Student: The target is competence protein ComFB from Bacillales: MEREYTNVMEEIVVTWVQVLMSGMEYQTFCSCGKCKNDIITLSLNNLPNYYVTTEEGRKRIFGNLNTEENRKWINKRIINAIHVVGQYPKH

The starting antibody Fv, numbered sequentially along each chain, is: VH: EVQLLESGGRLVQPGGSLTLSCAASGFTVSDYAMSWLRQAPGKGLEWVSGITAGRGRTYYAASVKGRFTISRDNSKNTLYLQMNSLTADDTAVYYCAKFDVDLDRWPISYYWGQGTLVTVSS VL: DIQMTQSPSTLSASVGDRVNITCRASQSVNYVLAWYQQKPGKAPKFLMYKIFSQETGVPSRFSGSGSGTEFTLTISSLQPDDFATYYCQHLSSYPWTFGQGTKVEIK

Backbone model:
Amino acid sequence: MEREYTNVMEEIVVTWVQVLMSGMEYQTFCSCGKCKNDIITLSLNNLPNYYVTTEEGRKRIFGNLNTEENRKWINKRIINAIHVVGQYPKH
Amino acid sequence: EVQLLESGGRLVQPGGSLTLSCAASGFTVSDYAMSWLRQAPGKGLEWVSGITAGRGRTYYAASVKGRFTISRDNSKNTLYLQMNSLTADDTAVYYCAKFDVDLDRWPISYYWGQGTLVTVSS
Amino acid sequence: DIQMTQSPSTLSASVGDRVNITCRASQSVNYVLAWYQQKPGKAPKFLMYKIFSQETGVPSRFSGSGSGTEFTLTISSLQPDDFATYYCQHLSSYPWTFGQGTKVEIK
Repeated sequence: MEREYTNVMEEIVVTWVQVLMSGMEYQTFCSCGKCKNDIITLSLNNLPNYYVTTEEGRKRIFGNLNTEENRKWINKRIINAIHVVGQYPKH
Repeated sequence: EVQLLESGGRLVQPGGSLTLSCAASGFTVSDYAMSWLRQAPGKGLEWVSGITAGRGRTYYAASVKGRFTISRDNSKNTLYLQMNSLTADDTAVYYCAKFDVDLDRWPISYYWGQGTLVTVSS
Repeated sequence: DIQMTQSPSTLSASVGDRVNITCRASQSVNYVLAWYQQKPGKAPKFLMYKIFSQETGVPSRFSGSGSGTEFTLTISSLQPDDFATYYCQHLSSYPWTFGQGTKVEIK
């Protein structure tokens, strides 16, 4: 049985971009699929990758990333990407 | 400690009006996005209305737009929901909720009040 | 709007049982679906997104899986504190709609 590869950072970024862009704070920004993908891509290009092949590995890596310092660091890059794309959409 | 206390729910006749209050403590209400949610008896949860931090842009579910008005009084640290033209479909427990977007936490949680019951019945 | 449908509506189980609660969306939702627990007379409590828990005190026996239109919350060994109603919520687009709930009752 082949295992899927997943990037734990992508799972974090996609989750947070969806939550933040669907929230009231950013409702005036374009939330079309293109803009969301641009935000995700910009975020991921400024964050490290963490590829895993097992559910145990995914949980371990997420646990290691889930510290106050790492959350601040990751969230700052995501929020910056939201503002950059929101002010200069390419659609 | 973050606390949210809803009040003002009561029995109202169809077509009537009611204002709900949510007293907040442990944070400044204008610094965060705030929402009203509701849960009809034996039913699921429904988002009703929200107001953003800062300038306070307002948003409404389609089912209540034009009838309900969300507002806040920053001097009293209190969120309000003015409900007009009430129908039986508006019968629910209404929750005040703080959407927590902190840089040092994942932006996920509503901090919820305990709810206040609104019953719309003849 | 995206509609969320949960199954079953009510589930009877014993302490120690493995239980599965399914949530189906009317359209594909990406990676983001949240789960909440609500006990009678209390406000809902956030449990987890599909892929991880945010709250201290969410037991490891809670796990989520699924993608696209179908998602499952699993409690691997039901404890007395787990008898409650569970809700899913999609976070793909506004409005963030909830499922109608699944009540987990003691057998």

Tutor: All structures and binding outcomes here are predictions, with no experimental measurements behind them.

Student: Is the VL p.Gln54Val variant predicted to bind more tightly than the starting design?

Tutor: No, predicted binding is essentially unchanged. This CDR-L2 change removes a polar side chain, but neither version settles into a reliable pose. The starting design remains the current lead.

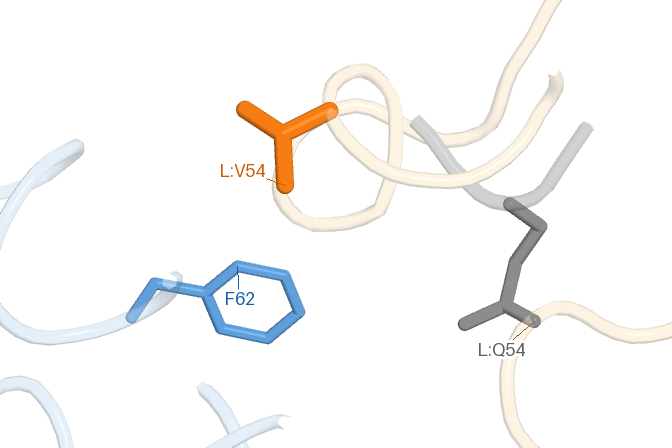
VL p.Gln54Val near target Phe62, with the old side chain gray, the new one orange and target residues blue. Only one of the repeated predictions is pictured each time, with dashes for its possible hydrogen bonds; some don't hold up in repeat predictions, and the text doesn't count them.

Student: Does VH p.Gly50Phe improve binding, or is it a liability?

Tutor: It's a predicted liability. A large ring may crowd CDR-H2 where glycine needed no room, but both poses are too uncertain to tell.

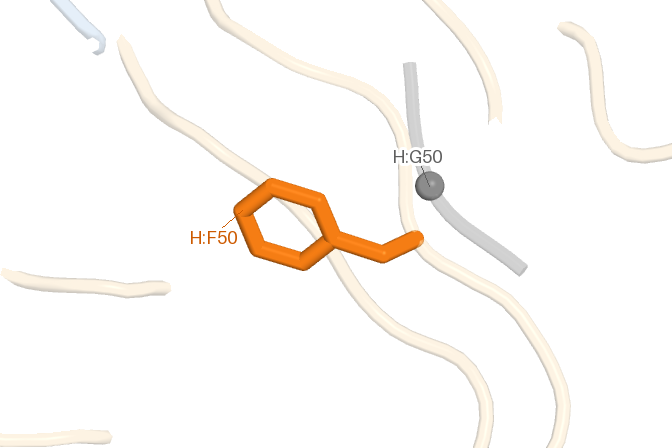
VH p.Gly50Phe, with no target residue near enough to draw.

Student: True or false: with VL p.Ser92Tyr, the binder no longer binds as well as the current lead.

Tutor: False; it is predicted to bind about as well. The placement stays uncertain with either residue in CDR-L3, so we keep serine.

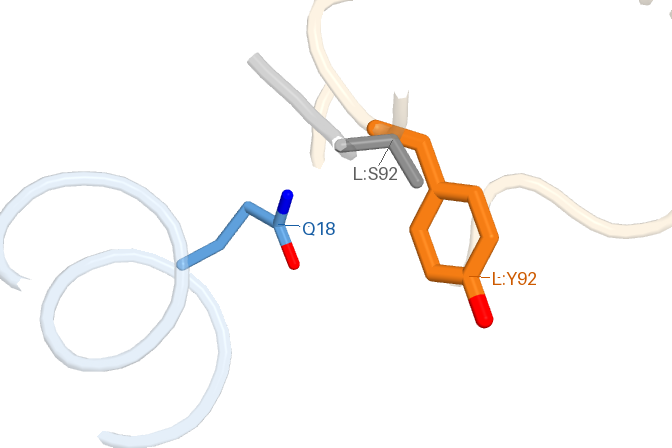
VL p.Ser92Tyr beside target Gln18.

Student: Would you expect VL p.Ile51Asp, p.Phe52Arg and p.Leu91Met together to help engagement?

Tutor: Yes, they should help, and a credible pose now emerges. In CDR-L2, Arg52 forms a salt bridge with target Glu11, while Asp51 finds no steady partner. In CDR-L3, Met91 rests against target Val19 and hydrogen-bonds through its backbone to Ser22. Charge pairing and hydrophobic packing plausibly anchor the binder, though no single change can take the credit. This becomes the current lead.

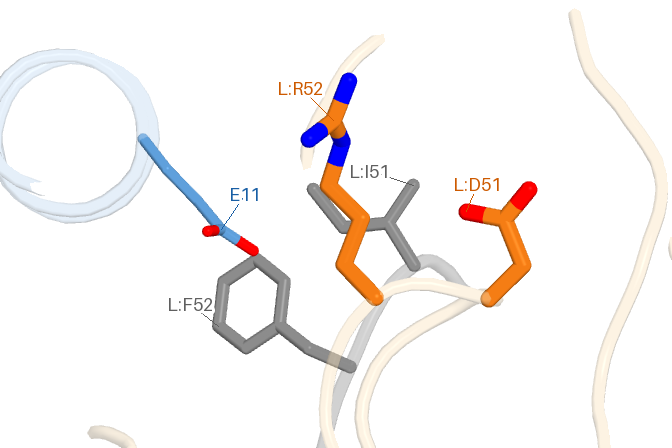
VL p.Phe52Arg and p.Ile51Asp with target Glu11.

Student: Is VH p.Tyr59Val with VL p.Met91Leu likely to strengthen binding?

Tutor: No, the pair is predicted to weaken it, and the pose becomes unreliable. In the current lead, Tyr59 of CDR-H2 lies against target Met24 and Gln27, and VL Met91 meets Val19 and Ser22. Valine may be too short, or branched leucine may fit less well than flexible methionine.

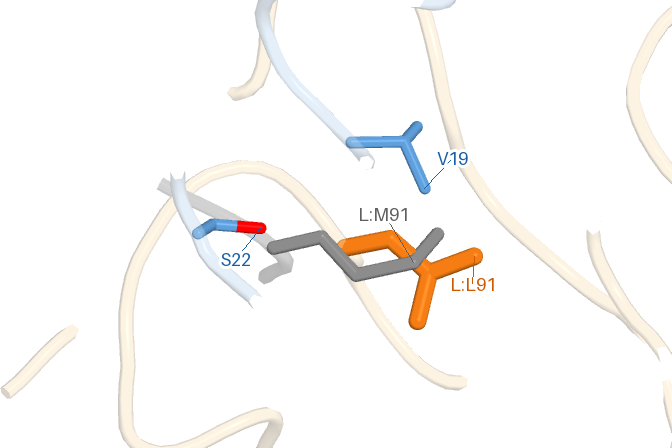
VL p.Met91Leu with target Val19 and Ser22.

Student: Does a variant with VH p.Gly50Asp, VH p.Leu103Ser and VL p.Val32Pro bind more tightly?

Tutor: No; predicted binding is far weaker, with no trustworthy pose. Leu103 in CDR-H3 had packed against target Asn75 and made a backbone hydrogen bond to Arg71. Val32 in CDR-L1 had covered target Gln18 and Val19, and VH Gly50 had grazed Met24. Lost hydrophobic surface, a constrained backbone or a poorly placed charge could each contribute.

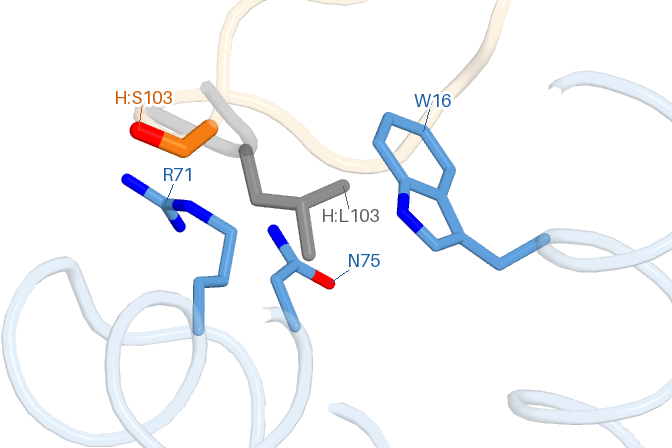
VH p.Leu103Ser with target Trp16, Arg71 and Asn75.

Student: Are VH p.Thr52Ala, VH p.Asp102Ser and VL p.Ser92Leu an improvement or a liability?

Tutor: A large predicted liability, leaving the placement in doubt. VH Thr52 had leaned on target Met24 and Glu25, VH Asp102 had brushed Lys72, and the VL Ser92 backbone had bonded to Gln18. Alanine offers less packing and leucine may suit that polar spot poorly, but their effects can't be separated.

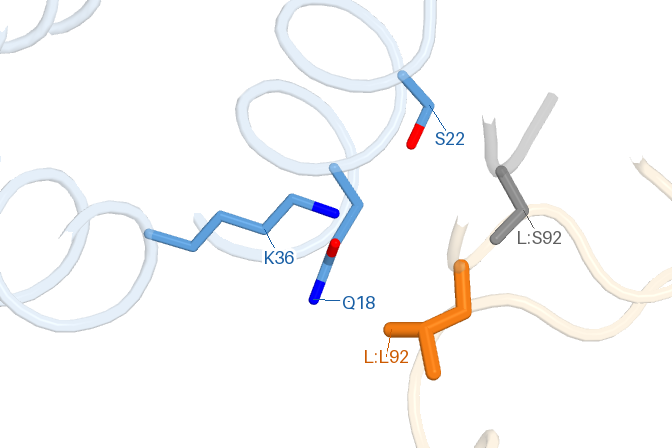
VL p.Ser92Leu with target Gln18, Ser22 and Lys36.

Student: True or false: with VH p.Ala53Gly, the binder falls behind the current lead.

Tutor: False; modelled binding is about the same. This CDR-H2 residue hydrogen-bonds to target Glu25 through its backbone, which glycine does too, so the methyl group seems dispensable. The current lead keeps alanine.

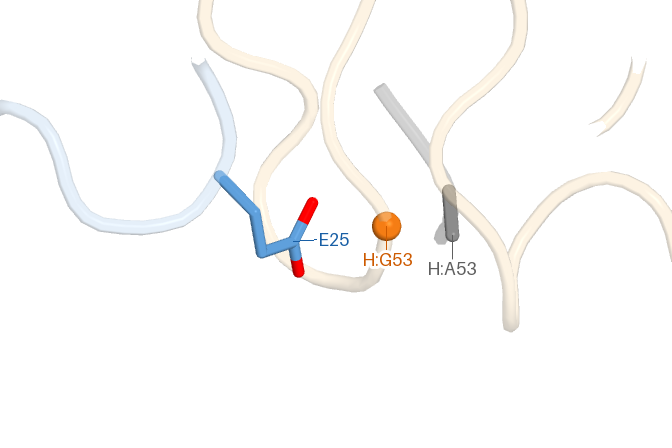
VH p.Ala53Gly with target Glu25.

Student: Would you expect VL p.Tyr94Trp and p.Trp96Met to help?

Tutor: No, they should hinder engagement. In CDR-L3, Trp94 keeps tyrosine's contacts with target Met24 and Gln27 and adds Gly23. But Trp96 had covered target Val19, Ser22 and Gly23 and hydrogen-bonded to Ser22's backbone and side chain, whereas methionine merely rests on Ser22. VL Met91 gains a backbone bond to target Gln18, while VH Trp106 loses Ile74 and VH Ile108 loses Trp16. The losses apparently outweigh the gains.

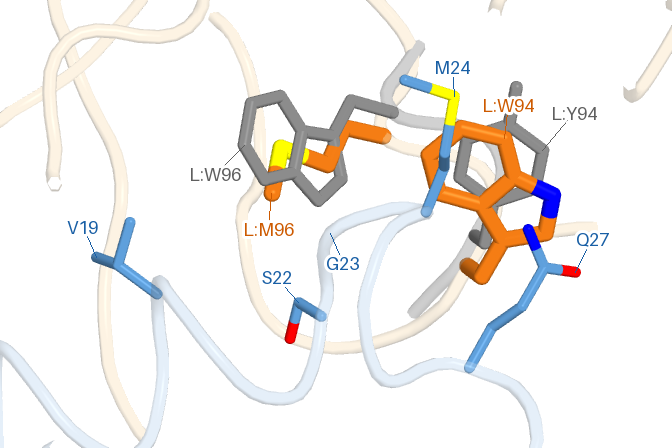
VL p.Tyr94Trp and p.Trp96Met with target Val19, Ser22, Gly23, Met24 and Gln27.

Student: Are VH p.Leu103Val, VH p.Trp106Leu and VL p.Tyr31Asn likely to strengthen binding?

Tutor: No, the prediction is weaker binding and an uncertain pose. Trp106 in CDR-H3 had spread across target Ile12, Trp16, Phe62, Asn66, Arg71 and Ile74, a broad patch that leucine could hardly cover. VL Tyr31 had lain against target Val14 and Gln18, and VH Leu103 against Asn75. All three side chains shrink, so lost packing is a reasonable explanation.

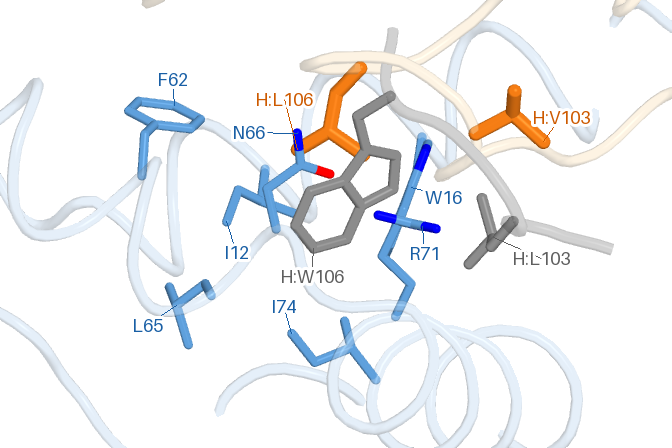
VH p.Trp106Leu and p.Leu103Val with target Ile12, Trp16, Phe62, Leu65, Asn66, Arg71 and Ile74.

Student: Does the VH p.Leu103Trp variant bind more tightly than the current lead?

Tutor: No; computed binding is weaker, and the pose is no longer dependable. Tryptophan may be too bulky for leucine's place beside target Arg71 and Asn75. Smaller residues also fared badly here, though only alongside other changes, so leucine may be about the size that fits.

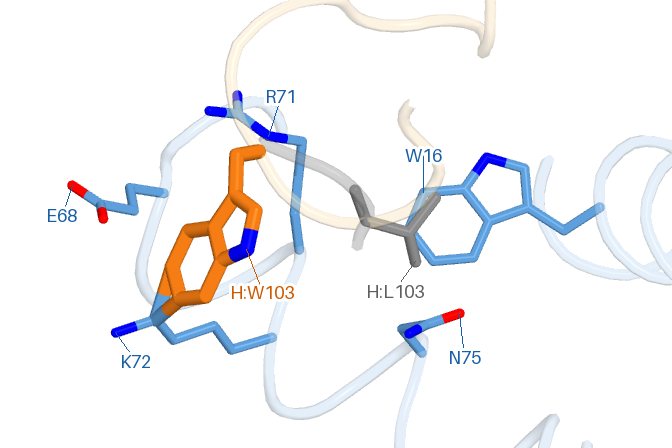
VH p.Leu103Trp with target Trp16, Glu68, Arg71, Lys72 and Asn75.

Student: Do VH p.Ser109Asn and VL p.Arg52Tyr improve binding, or are they a liability?

Tutor: They improve predicted binding. Tyr52 trades arginine's salt bridge with target Glu11 for hydrogen bonds to Glu11 and Arg58, plus packing against Arg58 and Phe62. Nearby, VL Lys50 now pairs with Glu11, VL Asp51 pairs with Arg58, and VL framework Tyr49 meets Thr15. A ring with a hydroxyl seems suited to this mixed charged and aromatic surface. VH position 109 has no steady contact either way, though an indirect effect is possible. This is now the current lead.

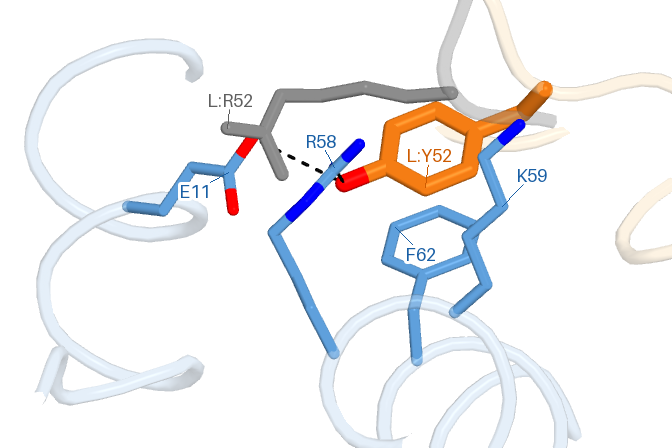
VL p.Arg52Tyr with target Glu11, Arg58, Lys59 and Phe62.

Student: True or false: with VH p.Tyr59Glu, VH p.Ile108Val and VL p.Thr56Ser, the binder no longer binds as well.

Tutor: True, it is predicted to bind far less well, without a convincing pose. Glutamate replaces the ring that lay on target Met24 and Gln27, valine shortens a side chain resting on Val19, and VL Thr56 had only skimmed Phe62 and Asn66. Both variants lacking VH Tyr59 fare badly, which suggests the ring matters here, but neither isolates it.

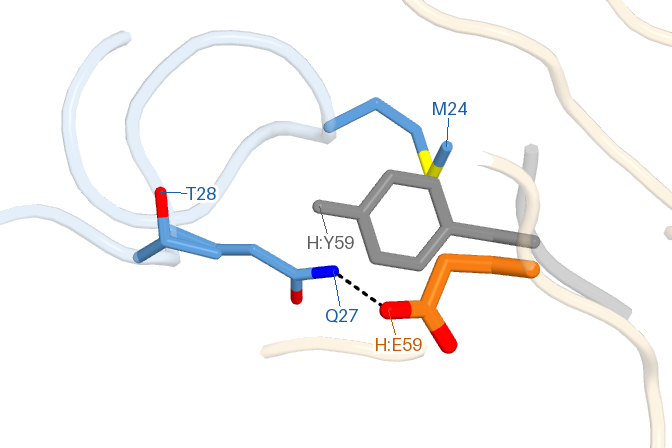
VH p.Tyr59Glu with target Met24, Gln27 and Thr28.

Student: Would you expect VH p.Asp102Thr, VH p.Ile108Val and VL p.Ser93Thr to help?

Tutor: No, they should hinder engagement. VH position 102 still just grazes target Asn75, as VL position 93 does Ser22. The clearest difference is in CDR-H3, where Ile108 packed against target Val19 and valine only brushes Trp16. Losing that one carbon may loosen the hydrophobic fit.

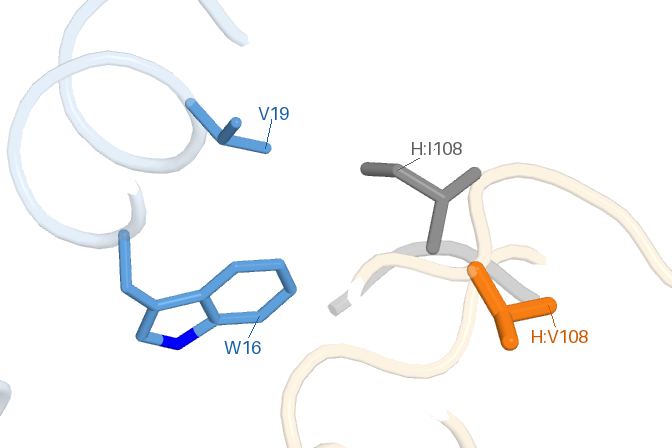
VH p.Ile108Val with target Trp16 and Val19.

Student: Is VL p.Ser92Thr likely to strengthen binding?

Tutor: No, it is predicted to weaken it. Serine lightly touched target Gln18 and Ser22, and threonine makes a backbone hydrogen bond to Gln18. Elsewhere, though, VL Tyr49 loses target Thr15, VL Lys50 loses its salt bridge to Glu11, and VL Tyr52 loses its hydrogen bond to Arg58. The branched side chain may nudge VL enough to cost more than it gains.

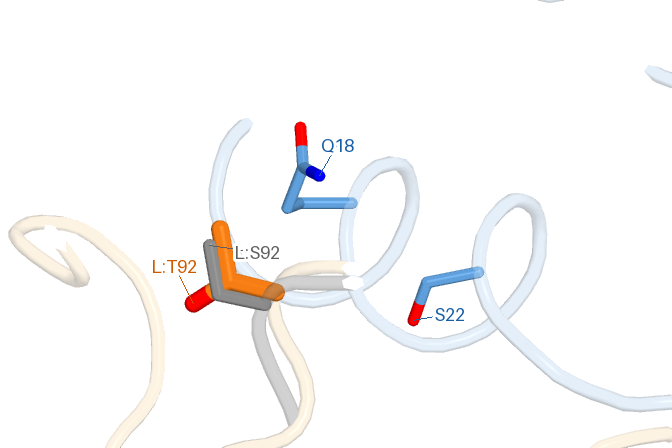
VL p.Ser92Thr with target Gln18 and Ser22.

Student: Does the VH p.Pro107Lys variant bind more tightly than the current lead?

Tutor: Yes, it is predicted to bind far more tightly. Proline packed against target Trp16 and lysine scarcely reaches it, but the pose shifts. VH Val101 now meets target Val19, and VH Leu103 meets Trp16 and Leu20. CDR-H2 gives up the Thr52 and Ala53 contacts with target Glu25 and the Arg57 contact with Thr28. Removing proline's constraint may let CDR-H3 settle onto the hydrophobic helix face, as no salt bridge appears for the lysine. This becomes the current lead.

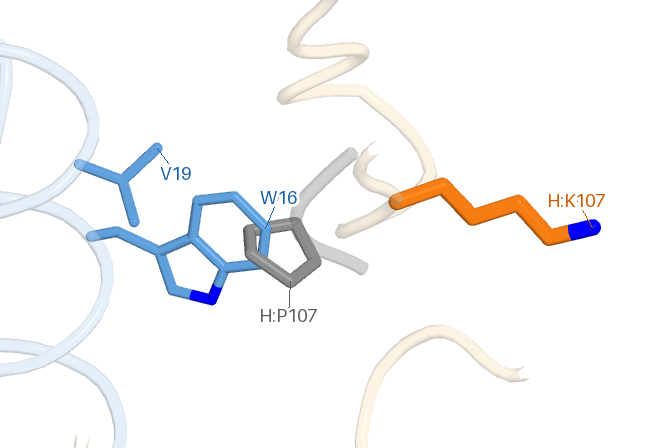
VH p.Pro107Lys with target Trp16 and Val19.

Student: Are VL p.Lys50Glu and p.Tyr52Lys an improvement or a liability?

Tutor: A severe predicted liability. Lys50 formed a salt bridge with target Glu11, despite sitting near Arg58, and glutamate puts a like charge beside Glu11 instead. Tyr52 hydrogen-bonded to Glu11 and packed against it, Thr15, Trp16 and Phe62, whereas lysine keeps only Phe62. Repulsion and lost packing probably both contribute.

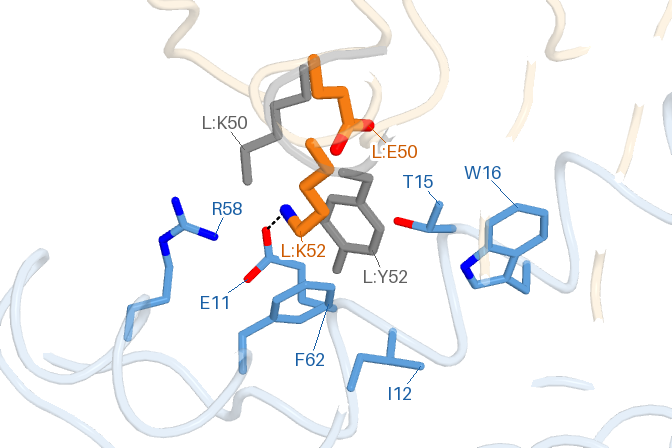
VL p.Tyr52Lys and p.Lys50Glu with target Glu11, Ile12, Thr15, Trp16, Arg58 and Phe62.

Student: True or false: with VH p.Arg55Gln and VL p.Ser92Asn, the binder no longer matches the current lead.

Tutor: False; it is expected to bind about as well. VH position 55 loses only a glancing contact with target Gln27. Asn92 turns serine's light touches into packing and a hydrogen bond with target Gln18, and VL Tyr31 gains a bond to Glu10. However, VL Val32, Tyr49 and Trp96 lose packing against target Gln18, Thr15 and Ser22, respectively. These seem to cancel, and the current lead stands.

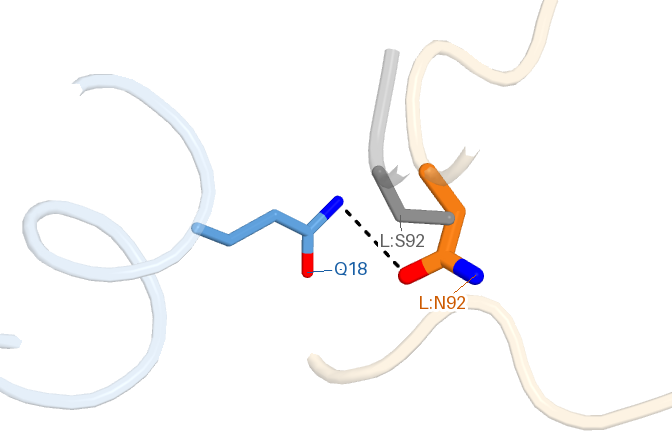
VL p.Ser92Asn with target Gln18.

Student: Which design comes out best overall?

Tutor: The one carrying VH p.Pro107Lys and p.Ser109Asn with VL p.Ile51Asp, p.Phe52Tyr and p.Leu91Met. It has a well-defined modelled interface and is predicted to bind far better than the start.

Its sequence is: VH: EVQLLESGGRLVQPGGSLTLSCAASGFTVSDYAMSWLRQAPGKGLEWVSGITAGRGRTYYAASVKGRFTISRDNSKNTLYLQMNSLTADDTAVYYCAKFDVDLDRWKINYYWGQGTLVTVSS VL: DIQMTQSPSTLSASVGDRVNITCRASQSVNYVLAWYQQKPGKAPKFLMYKDYSQETGVPSRFSGSGSGTEFTLTISSLQPDDFATYYCQHMSSYPWTFGQGTKVEIK

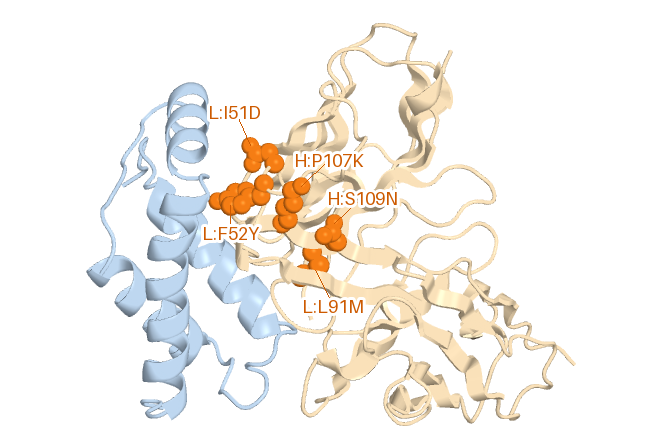
The final complex, with the target pale blue, the binder pale orange and side chains that differ from the start as orange spheres.

Student: What does this target want from a binder?

Tutor: The predictions favor hydrophobic cover for target Trp16, Val19 and Leu20, supplied by VH Phe99, Val101, Leu103 and Ile108. They also favor a large aromatic at VH 106, spanning target Ile12, Trp16, Phe62 and Ile74, and lysine over proline at VH 107, probably for the loop's shape.

Around target Glu11 and Arg58, they favor positive VL Lys50, negative VL Asp51 and tyrosine at VL 52. VL Tyr31, Val32 and Tyr49 pack along the helix from target Glu11 to Val19, while VL Met91, Tyr94 and Trp96 hold Ser22.

They argue against a bulky ring at VH 50 or 103 and threonine at VL 92. With less certainty, since the changes came in groups, they also disfavor a negative charge at VL 50, trimming VH Ile108, and removing the rings at VH 59, VH 106, VL 52 or VL 96.